# Nanobody recognition of a Microvirus nonstructural protein

Target, a nonstructural protein from Microvirus: MIFDVYSIRDVKSGYSLPITEMNDAVAMRNFANAVNKEGSIYNTHAKDFSLYRIGNFDSENGILEDDIPQLVCEAYSLLEEKE

Starting nanobody (numbered sequentially along the chain): QVQLQESGGGLVQAGGSLRLSCAASGSISSLKFLGWYRQAPGKEREFVAGITKRGALVYADSVKGRFTISRDNAKNTVYLQMNSLKPEDTAVYYCAVLRKGDFFDALDDPSLADYWGQGTQVTVSS

This is the structural model for those sequences.
Amino acid sequence: MIFDVYSIRDVKSGYSLPITEMNDAVAMRNFANAVNKEGSIYNTHAKDFSLYRIGNFDSENGILEDDIPQLVCEAYSLLEEKE
Amino acid sequence: QVQLQESGGGLVQAGGSLRLSCAASGSISSLKFLGWYRQAPGKEREFVAGITKRGALVYADSVKGRFTISRDNAKNTVYLQMNSLKPEDTAVYYCAVLRKGDFFDALDDPSLADYWGQGTQVTVSS
Repeated sequence: MIFDVYSIRDVKSGYSLPITEMNDAVAMRNFANAVNKEGSIYNTHAKDFSLYRIGNFDSENGILEDDIPQLVCEAYSLLEEKE
Repeated sequence: QVQLQESGGGLVQAGGSLRLSCAASGSISSLKFLGWYRQAPGKEREFVAGITKRGALVYADSVKGRFTISRDNAKNTVYLQMNSLKPEDTAVYYCAVLRKGDFFDALDDPSLADYWGQGTQVTVSS
């Protein structure tokens, strides 16, 4: 099975430790949860953070392949108003 | 309170392109998400592509790289550019909006969308 590899970029400190998710939508959902958690750095400093896709991982063969980081979305684009 | 009108559907040969439009009116300032869904004969309605109020773009895996969503805020209109069309893309295409709730849940469960357009037919011949 092929997973995509993601990293959160902080303009101030660089890229986070990578994580794998099945696709962009799942990665974005998890990122949005952090972005909309009140008090988190992703919520309070949303302009500094972006989600990137940086490669893929083949879980059957144990092969990690890199890619030029591709912007998936900005943290601020996932901010929601409280209901 | 939201009216959605799709246009731009039609018949096209495989490999061709179409551009769909969804014009939104009414109480649109509070919309969270505007998305495109499609329903082929005998199948469930499925997510295609969408855009959040603040501009995040989301695509289904089956269309990523071929379809592009964009928005014209001045016209309150969202576009779906469909390139490299395949016969499997044949469906009625609907635009839908989400006002409340988690739009990521609506990607997997279209019944969570709040308002729907009437749909536009896209037919891709081989």

All structures and binding changes described here come from computational prediction, not from measurement.

## 1. Arg54Lys

Predicted binding was essentially unchanged by Arg54Lys in CDR2. Arginine had rested against target Tyr76, Ser77 and Leu79 and hydrogen-bonded to the Leu79 backbone, whereas lysine retained only the packing with Tyr76 and Ser77. New contacts, from binder Val58 to target Ala25 and binder Phe104 to target Leu78, may have offset the loss. The starting design remained the reference.

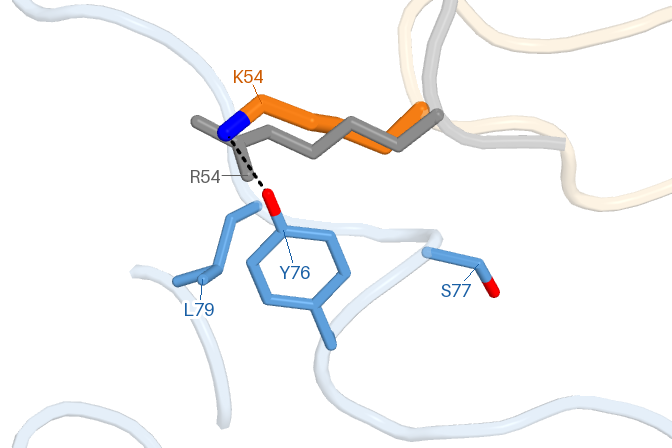
Arg54Lys beside target Tyr76, Ser77 and Leu79, with the old side chain in gray, the new in orange and target residues in blue. These views use one predicted model apiece and draw its polar contacts as dashes; the discussion ignores those that don't recur across predictions.

## 2. Gly55Pro

Gly55Pro, also in CDR2, was predicted to impair binding severely. Glycine had only grazed target Ser77, yet the variant could not be placed reliably on the target. Proline restricts the backbone and may have excluded a loop conformation open to glycine.

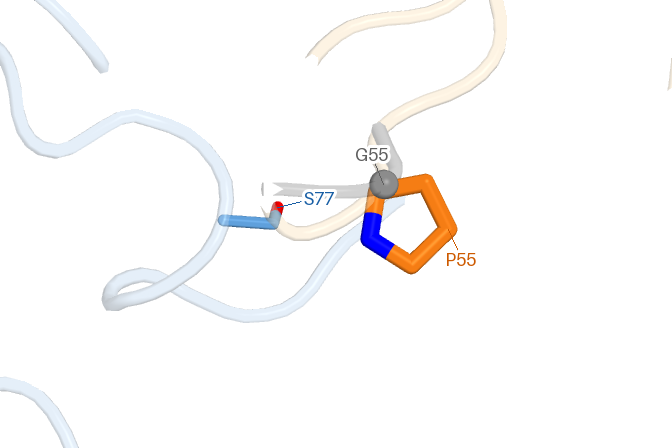
Gly55Pro and target Ser77.

## 3. Thr52Asp

The CDR2 substitution Thr52Asp was expected to reduce affinity sharply. Threonine had formed a hydrogen bond to the backbone of target Ser77, and with aspartate no dependable complex emerged. A carboxylate is costly to desolvate and was probably a poor neighbor for backbone carbonyls and the target's acidic tail.

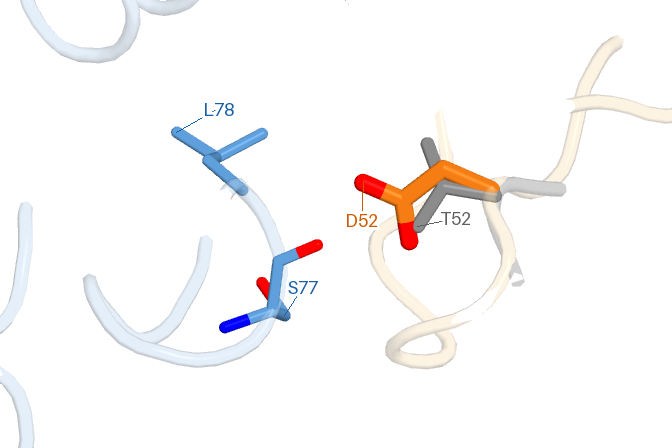
Thr52Asp near target Ser77 and Leu78.

## 4. Lys32Arg

In CDR1, Lys32Arg was predicted to be neutral. Lysine had packed against target Glu80 and formed a salt bridge with it, while arginine found no lasting partner despite its equal charge. Binder Val58 and Phe104 again reached target Ala25 and Leu78, respectively, perhaps in compensation. The reference kept its lysine.

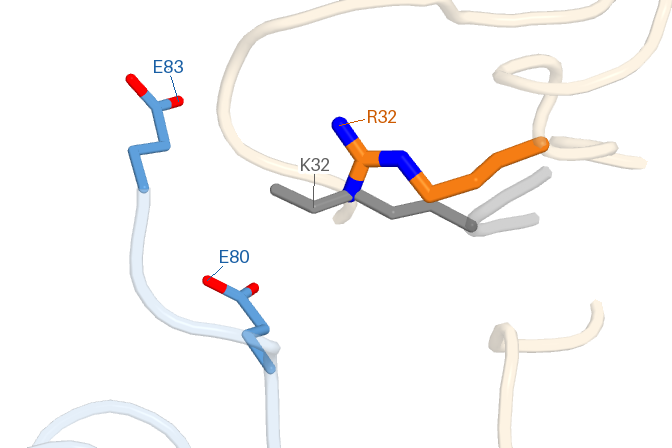
Lys32Arg with target Glu80 and Glu83.

## 5. Lys32Asn and Phe104Ile

Combining Lys32Asn in CDR1 with Phe104Ile in CDR3 made predicted binding much weaker, and the binding mode became uncertain. Asparagine lacked the charge that had paired with target Glu80. Isoleucine lacked the flat ring that had lain against Met28, Arg29 and Ala32 on a target helix. Either loss, or both, could have been responsible.

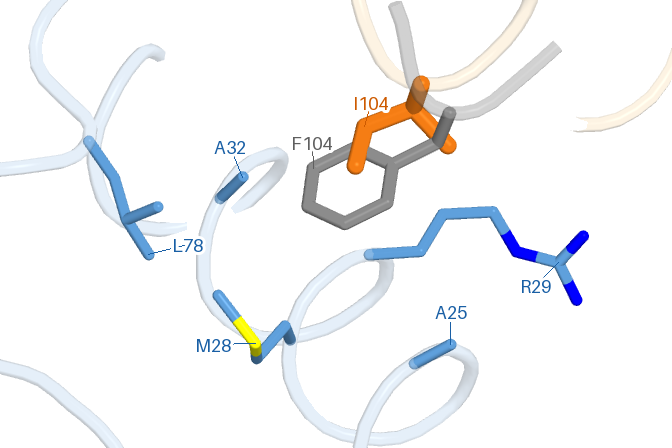
Phe104Ile among target Ala25, Met28, Arg29, Ala32 and Leu78.

## 6. Gly101Arg

Predicted binding was reduced by Gly101Arg in CDR3. Glycine had lightly touched target Glu83, but arginine made no persistent contact with the target, although binder Val58 gained packing with target Ala25. A positive charge near a glutamate thus did not guarantee a salt bridge, and the loop may have needed glycine's flexibility.

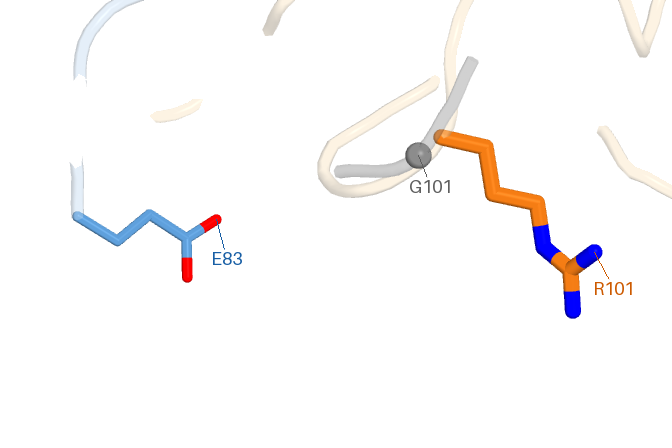
Gly101Arg and target Glu83.

## 7. Ala56Trp

Ala56Trp in CDR2 was predicted to be strongly deleterious. The alanine methyl group had sat directly against target Ser77, and the tryptophan variant had no well-defined position on the target. There was probably too little room for an indole where the loop approached this short target helix.

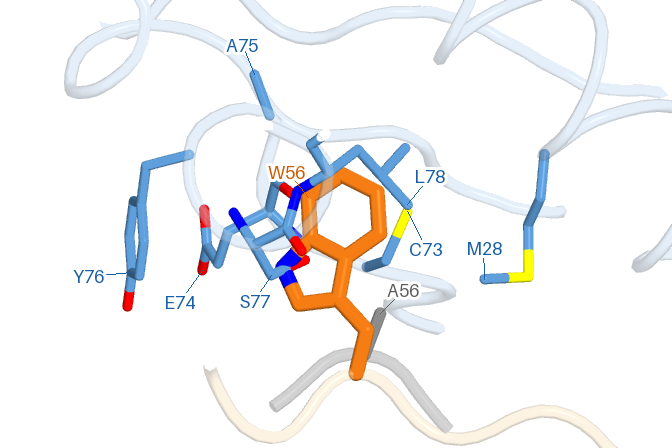
Ala56Trp with target Met28 and the stretch from Cys73 to Leu78.

## 8. Phe104Tyr

With Phe104Tyr in CDR3, predicted binding was far weaker. Phenylalanine had packed against target Met28, Arg29 and Ala32, but no trustworthy arrangement was found for tyrosine. Since the two differ only by a hydroxyl, a plausible cause was a polar tip pressed into a largely nonpolar contact without a hydrogen-bond partner.

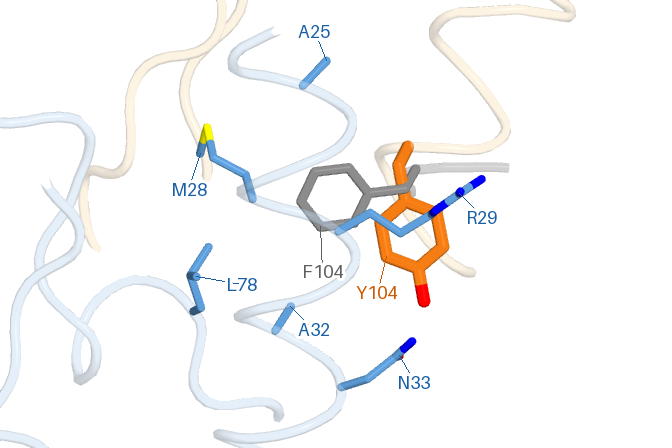
Phe104Tyr among target Ala25, Met28, Arg29, Ala32, Asn33 and Leu78.

## 9. Arg54His and Lys100Arg

Together, Arg54His in CDR2 and Lys100Arg in CDR3 were expected to reduce affinity greatly. The variant gave no reliable complex. Histidine, shorter and mostly uncharged, may have failed to reproduce the contacts of Arg54 with target Tyr76, Ser77 and Leu79. Lys100 had only brushed target Glu83, but its replacement could not be excluded as a cause.

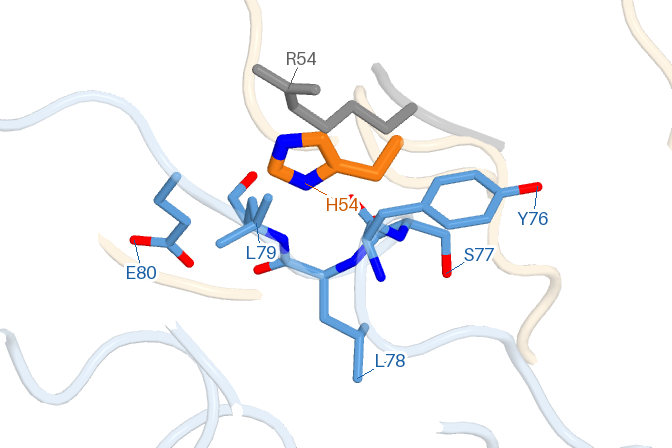
Arg54His beside the target segment from Tyr76 to Glu80.

## 10. Phe104Trp

Phe104Trp in CDR3 was predicted to improve binding. Tryptophan preserved the packing against target Met28, Arg29 and Ala32 and extended it to Leu78, spanning two target helices. Its broader ring probably covered this nonpolar patch more fully, which suggested that tyrosine had suffered from its hydroxyl more than from its size. This variant became the reference.

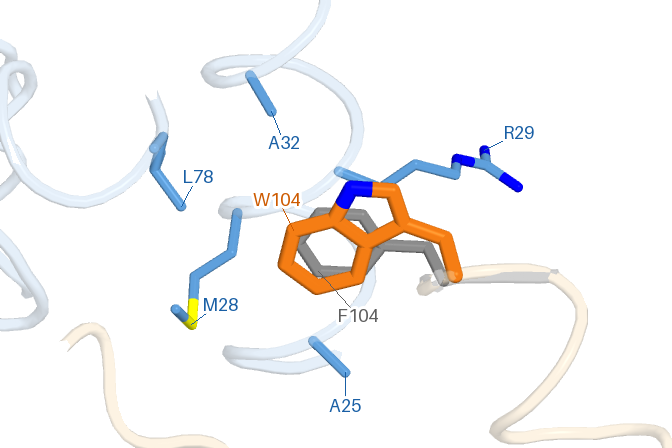
Phe104Trp among target Ala25, Met28, Arg29, Ala32 and Leu78.

## 11. Thr52Ala and Ala113Leu

Predicted binding was stronger when Thr52Ala in CDR2 was paired with Ala113Leu in CDR3. Alanine gave up threonine's hydrogen bond to the target Ser77 backbone, and position 113 had no sustained target contact before or after. The gains lay elsewhere: binder Arg54 formed a salt bridge with target Glu81, binder Ala56 packed against target Leu78, and binder Val58 met target Ala25.

A smaller residue 52 may have let CDR2 settle differently, or Leu113 may have supported CDR3. Neither substitution was tested alone, and both were carried into the new reference.

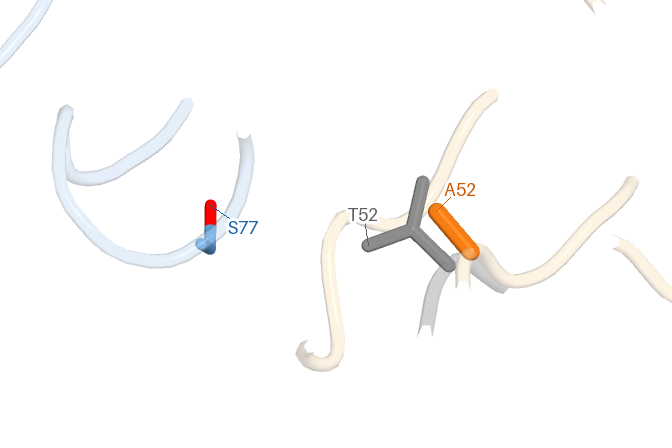
Thr52Ala and target Ser77.

## 12. Gly55Thr

Gly55Thr in CDR2 was predicted to be highly deleterious. Glycine's marginal contact with target Ser77 gave way to an unresolved binding mode. Like proline, β-branched threonine disfavors backbone angles that glycine adopts readily, so loop geometry was again a likely explanation.

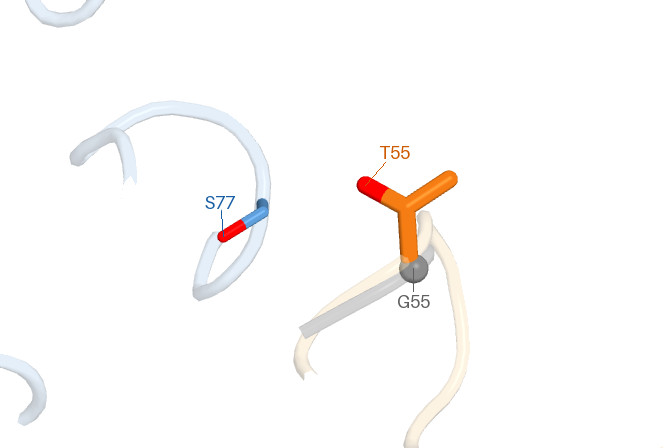
Gly55Thr and target Ser77.

## 13. Lys100Leu

The CDR3 substitution Lys100Leu was expected to reduce affinity. Both side chains made only glancing contact with target Glu83, so direct contacts did not explain the decline. Lysine may have supplied a longer-range attraction to the acidic tail that leucine could not.

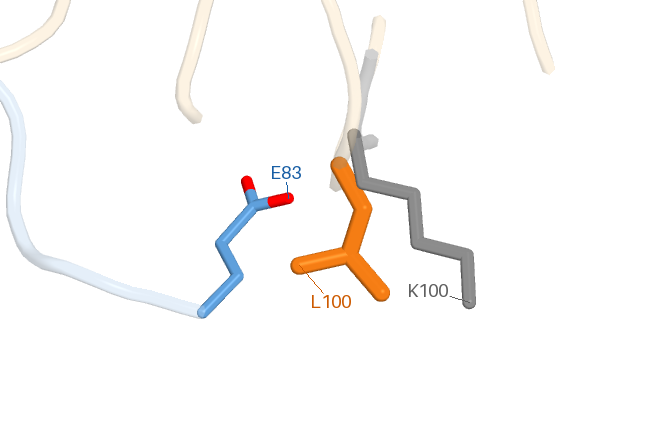
Lys100Leu and target Glu83.

## 14. Leu107Glu

Predicted binding fell steeply with Leu107Glu in CDR3. Leucine had only skimmed target Ala25, but the glutamate variant lacked a credible placement. The new charge may have been unwelcome beside that nonpolar residue, or leucine may have helped to hold the loop in shape.

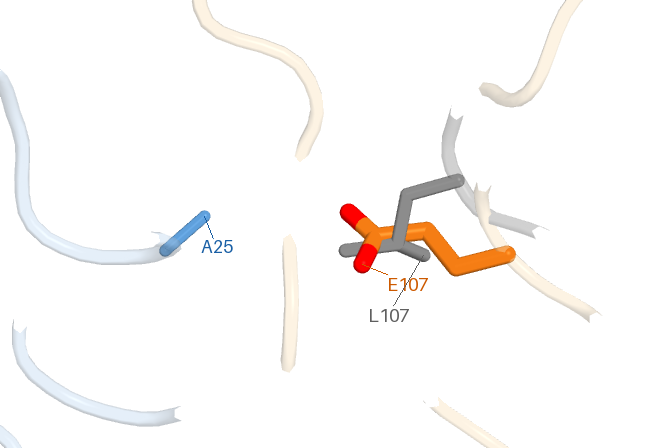
Leu107Glu and target Ala25.

## 15. Arg54Lys

Applied to the reference carrying Ala52, Trp104 and Leu113, Arg54Lys in CDR2 was expected to enhance affinity. Lysine kept arginine's packing against target Ser77 and Leu79 but lost the salt bridge with Glu81. Meanwhile, the backbone of binder Ala56 gained a hydrogen bond to the backbone of target Ser77, and that of binder Gly101 gained one to target Glu83.

The slimmer side chain may have allowed both loops to seat better. The same substitution had been neutral in the starting design, so its predicted value depended on its surroundings. This variant became the reference.

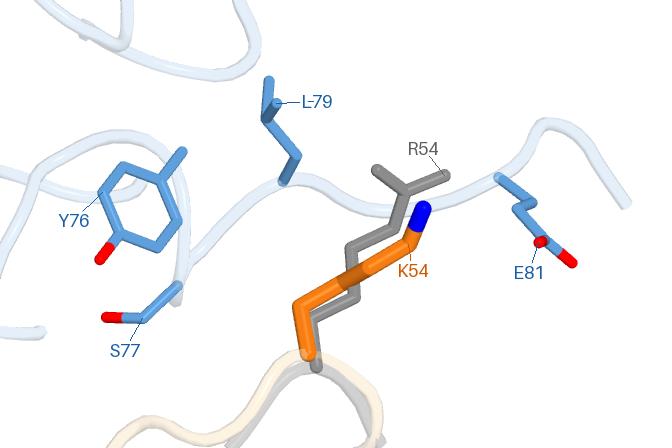
Arg54Lys with target Tyr76, Ser77, Leu79 and Glu81.

## 16. Arg99Lys

Arg99Lys in CDR3 left predicted binding about the same. Neither side chain engaged the target consistently, and the positive charge was conserved, which probably accounted for the tolerance. The reference was retained.

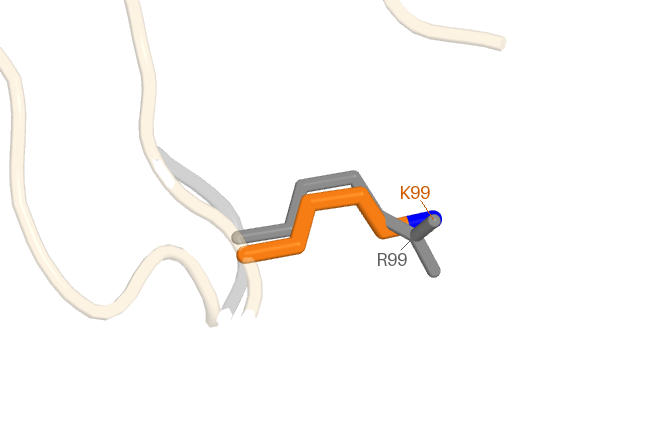
Arg99Lys, with no target residue near enough to be drawn.

## 17. Lys53Arg and Val58Asp

The CDR2 pair Lys53Arg and Val58Asp was predicted to impair binding markedly, leaving no convincing complex. Lys53 had formed a salt bridge with target Glu81, which arginine could in principle preserve. Val58 had packed against target Ala25 and Met28, a nonpolar surface ill suited to aspartate. Chemistry therefore pointed to Val58Asp, although the two effects were not separated.

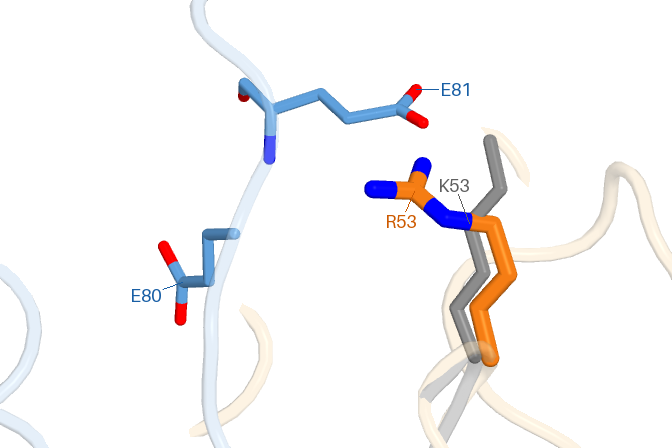
Lys53Arg near target Glu80 and Glu81.

## 18. Lys54Tyr

Predicted binding was much reduced by Lys54Tyr in CDR2. Lysine had lain along target Ser77 and Leu79, whereas the tyrosine variant could not be positioned with confidence. Taken with the histidine-containing variant, this suggested that the site preferred a flexible, positively charged chain to a ring.

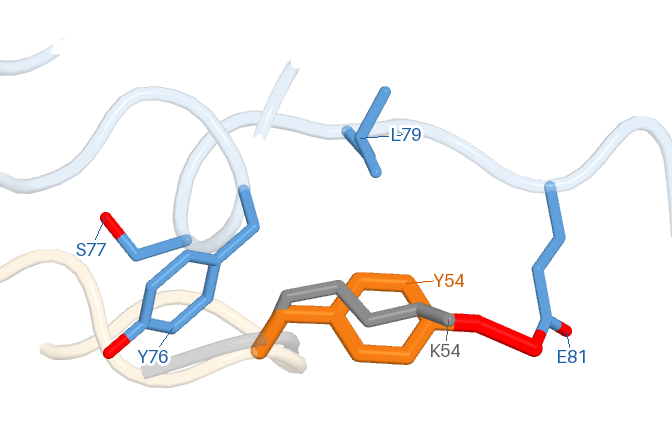
Lys54Tyr with target Tyr76, Ser77, Leu79 and Glu81.

## 19. Gly55Thr

Introduced next to Lys54, Gly55Thr in CDR2 was predicted to impair binding severely once more. Glycine had still made only slight contact with target Ser77, and threonine again left the complex undefined. The apparent need for glycine in this loop had outlasted the change in its neighbor.

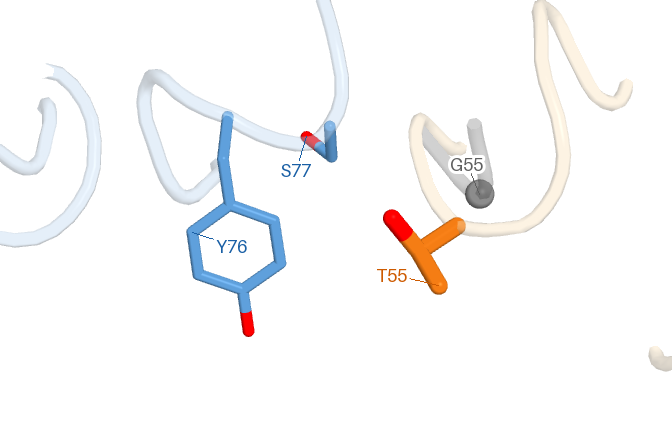
Gly55Thr near target Tyr76 and Ser77.

## What the predictions favor for this target

The best design was variant 15, which combined Thr52Ala, Arg54Lys, Phe104Trp and Ala113Leu. Its predicted binding was far stronger than that of the starting nanobody, although its modelled interface was only moderately certain.

Final sequence: QVQLQESGGGLVQAGGSLRLSCAASGSISSLKFLGWYRQAPGKEREFVAGIAKKGALVYADSVKGRFTISRDNAKNTVYLQMNSLKPEDTAVYYCAVLRKGDFWDALDDPSLLDYWGQGTQVTVSS

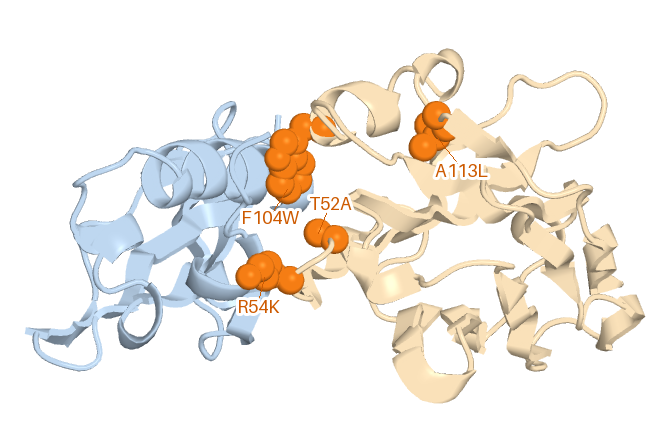
The final complex, with the target in pale blue, the binder in pale orange and side chains that differ from the start as orange spheres.

The predictions favored nonpolar cover for the target's helical surface. Binder Trp104 lay across target Met28, Arg29, Ala32 and Leu78, while binder Val58 covered target Ala25 and Met28. Around target Ser77 they favored a compact CDR2, with alanine at 52, glycine at 55, a flexible lysine at 54, and alanine at 56 to pack closely and hydrogen-bond through its backbone.

The target's acidic tail was matched by positive charge, with binder Lys32 pairing with target Glu80 and Glu83, and binder Lys53 with target Glu81. Binder Lys100 was preferred to leucine, and the Gly101 backbone bonded to target Glu83. In the framework, Asp61 packed against target Asn23, and Lys64 paired with target Asp24 while lying near the like-charged target Arg53, but neither position was varied.

The predictions argued against replacing binder Gly55 or Gly101, against rings at 54 or 56, and against tyrosine at 104. They also disfavored acidic side chains at 52 and 107, and probably at 58.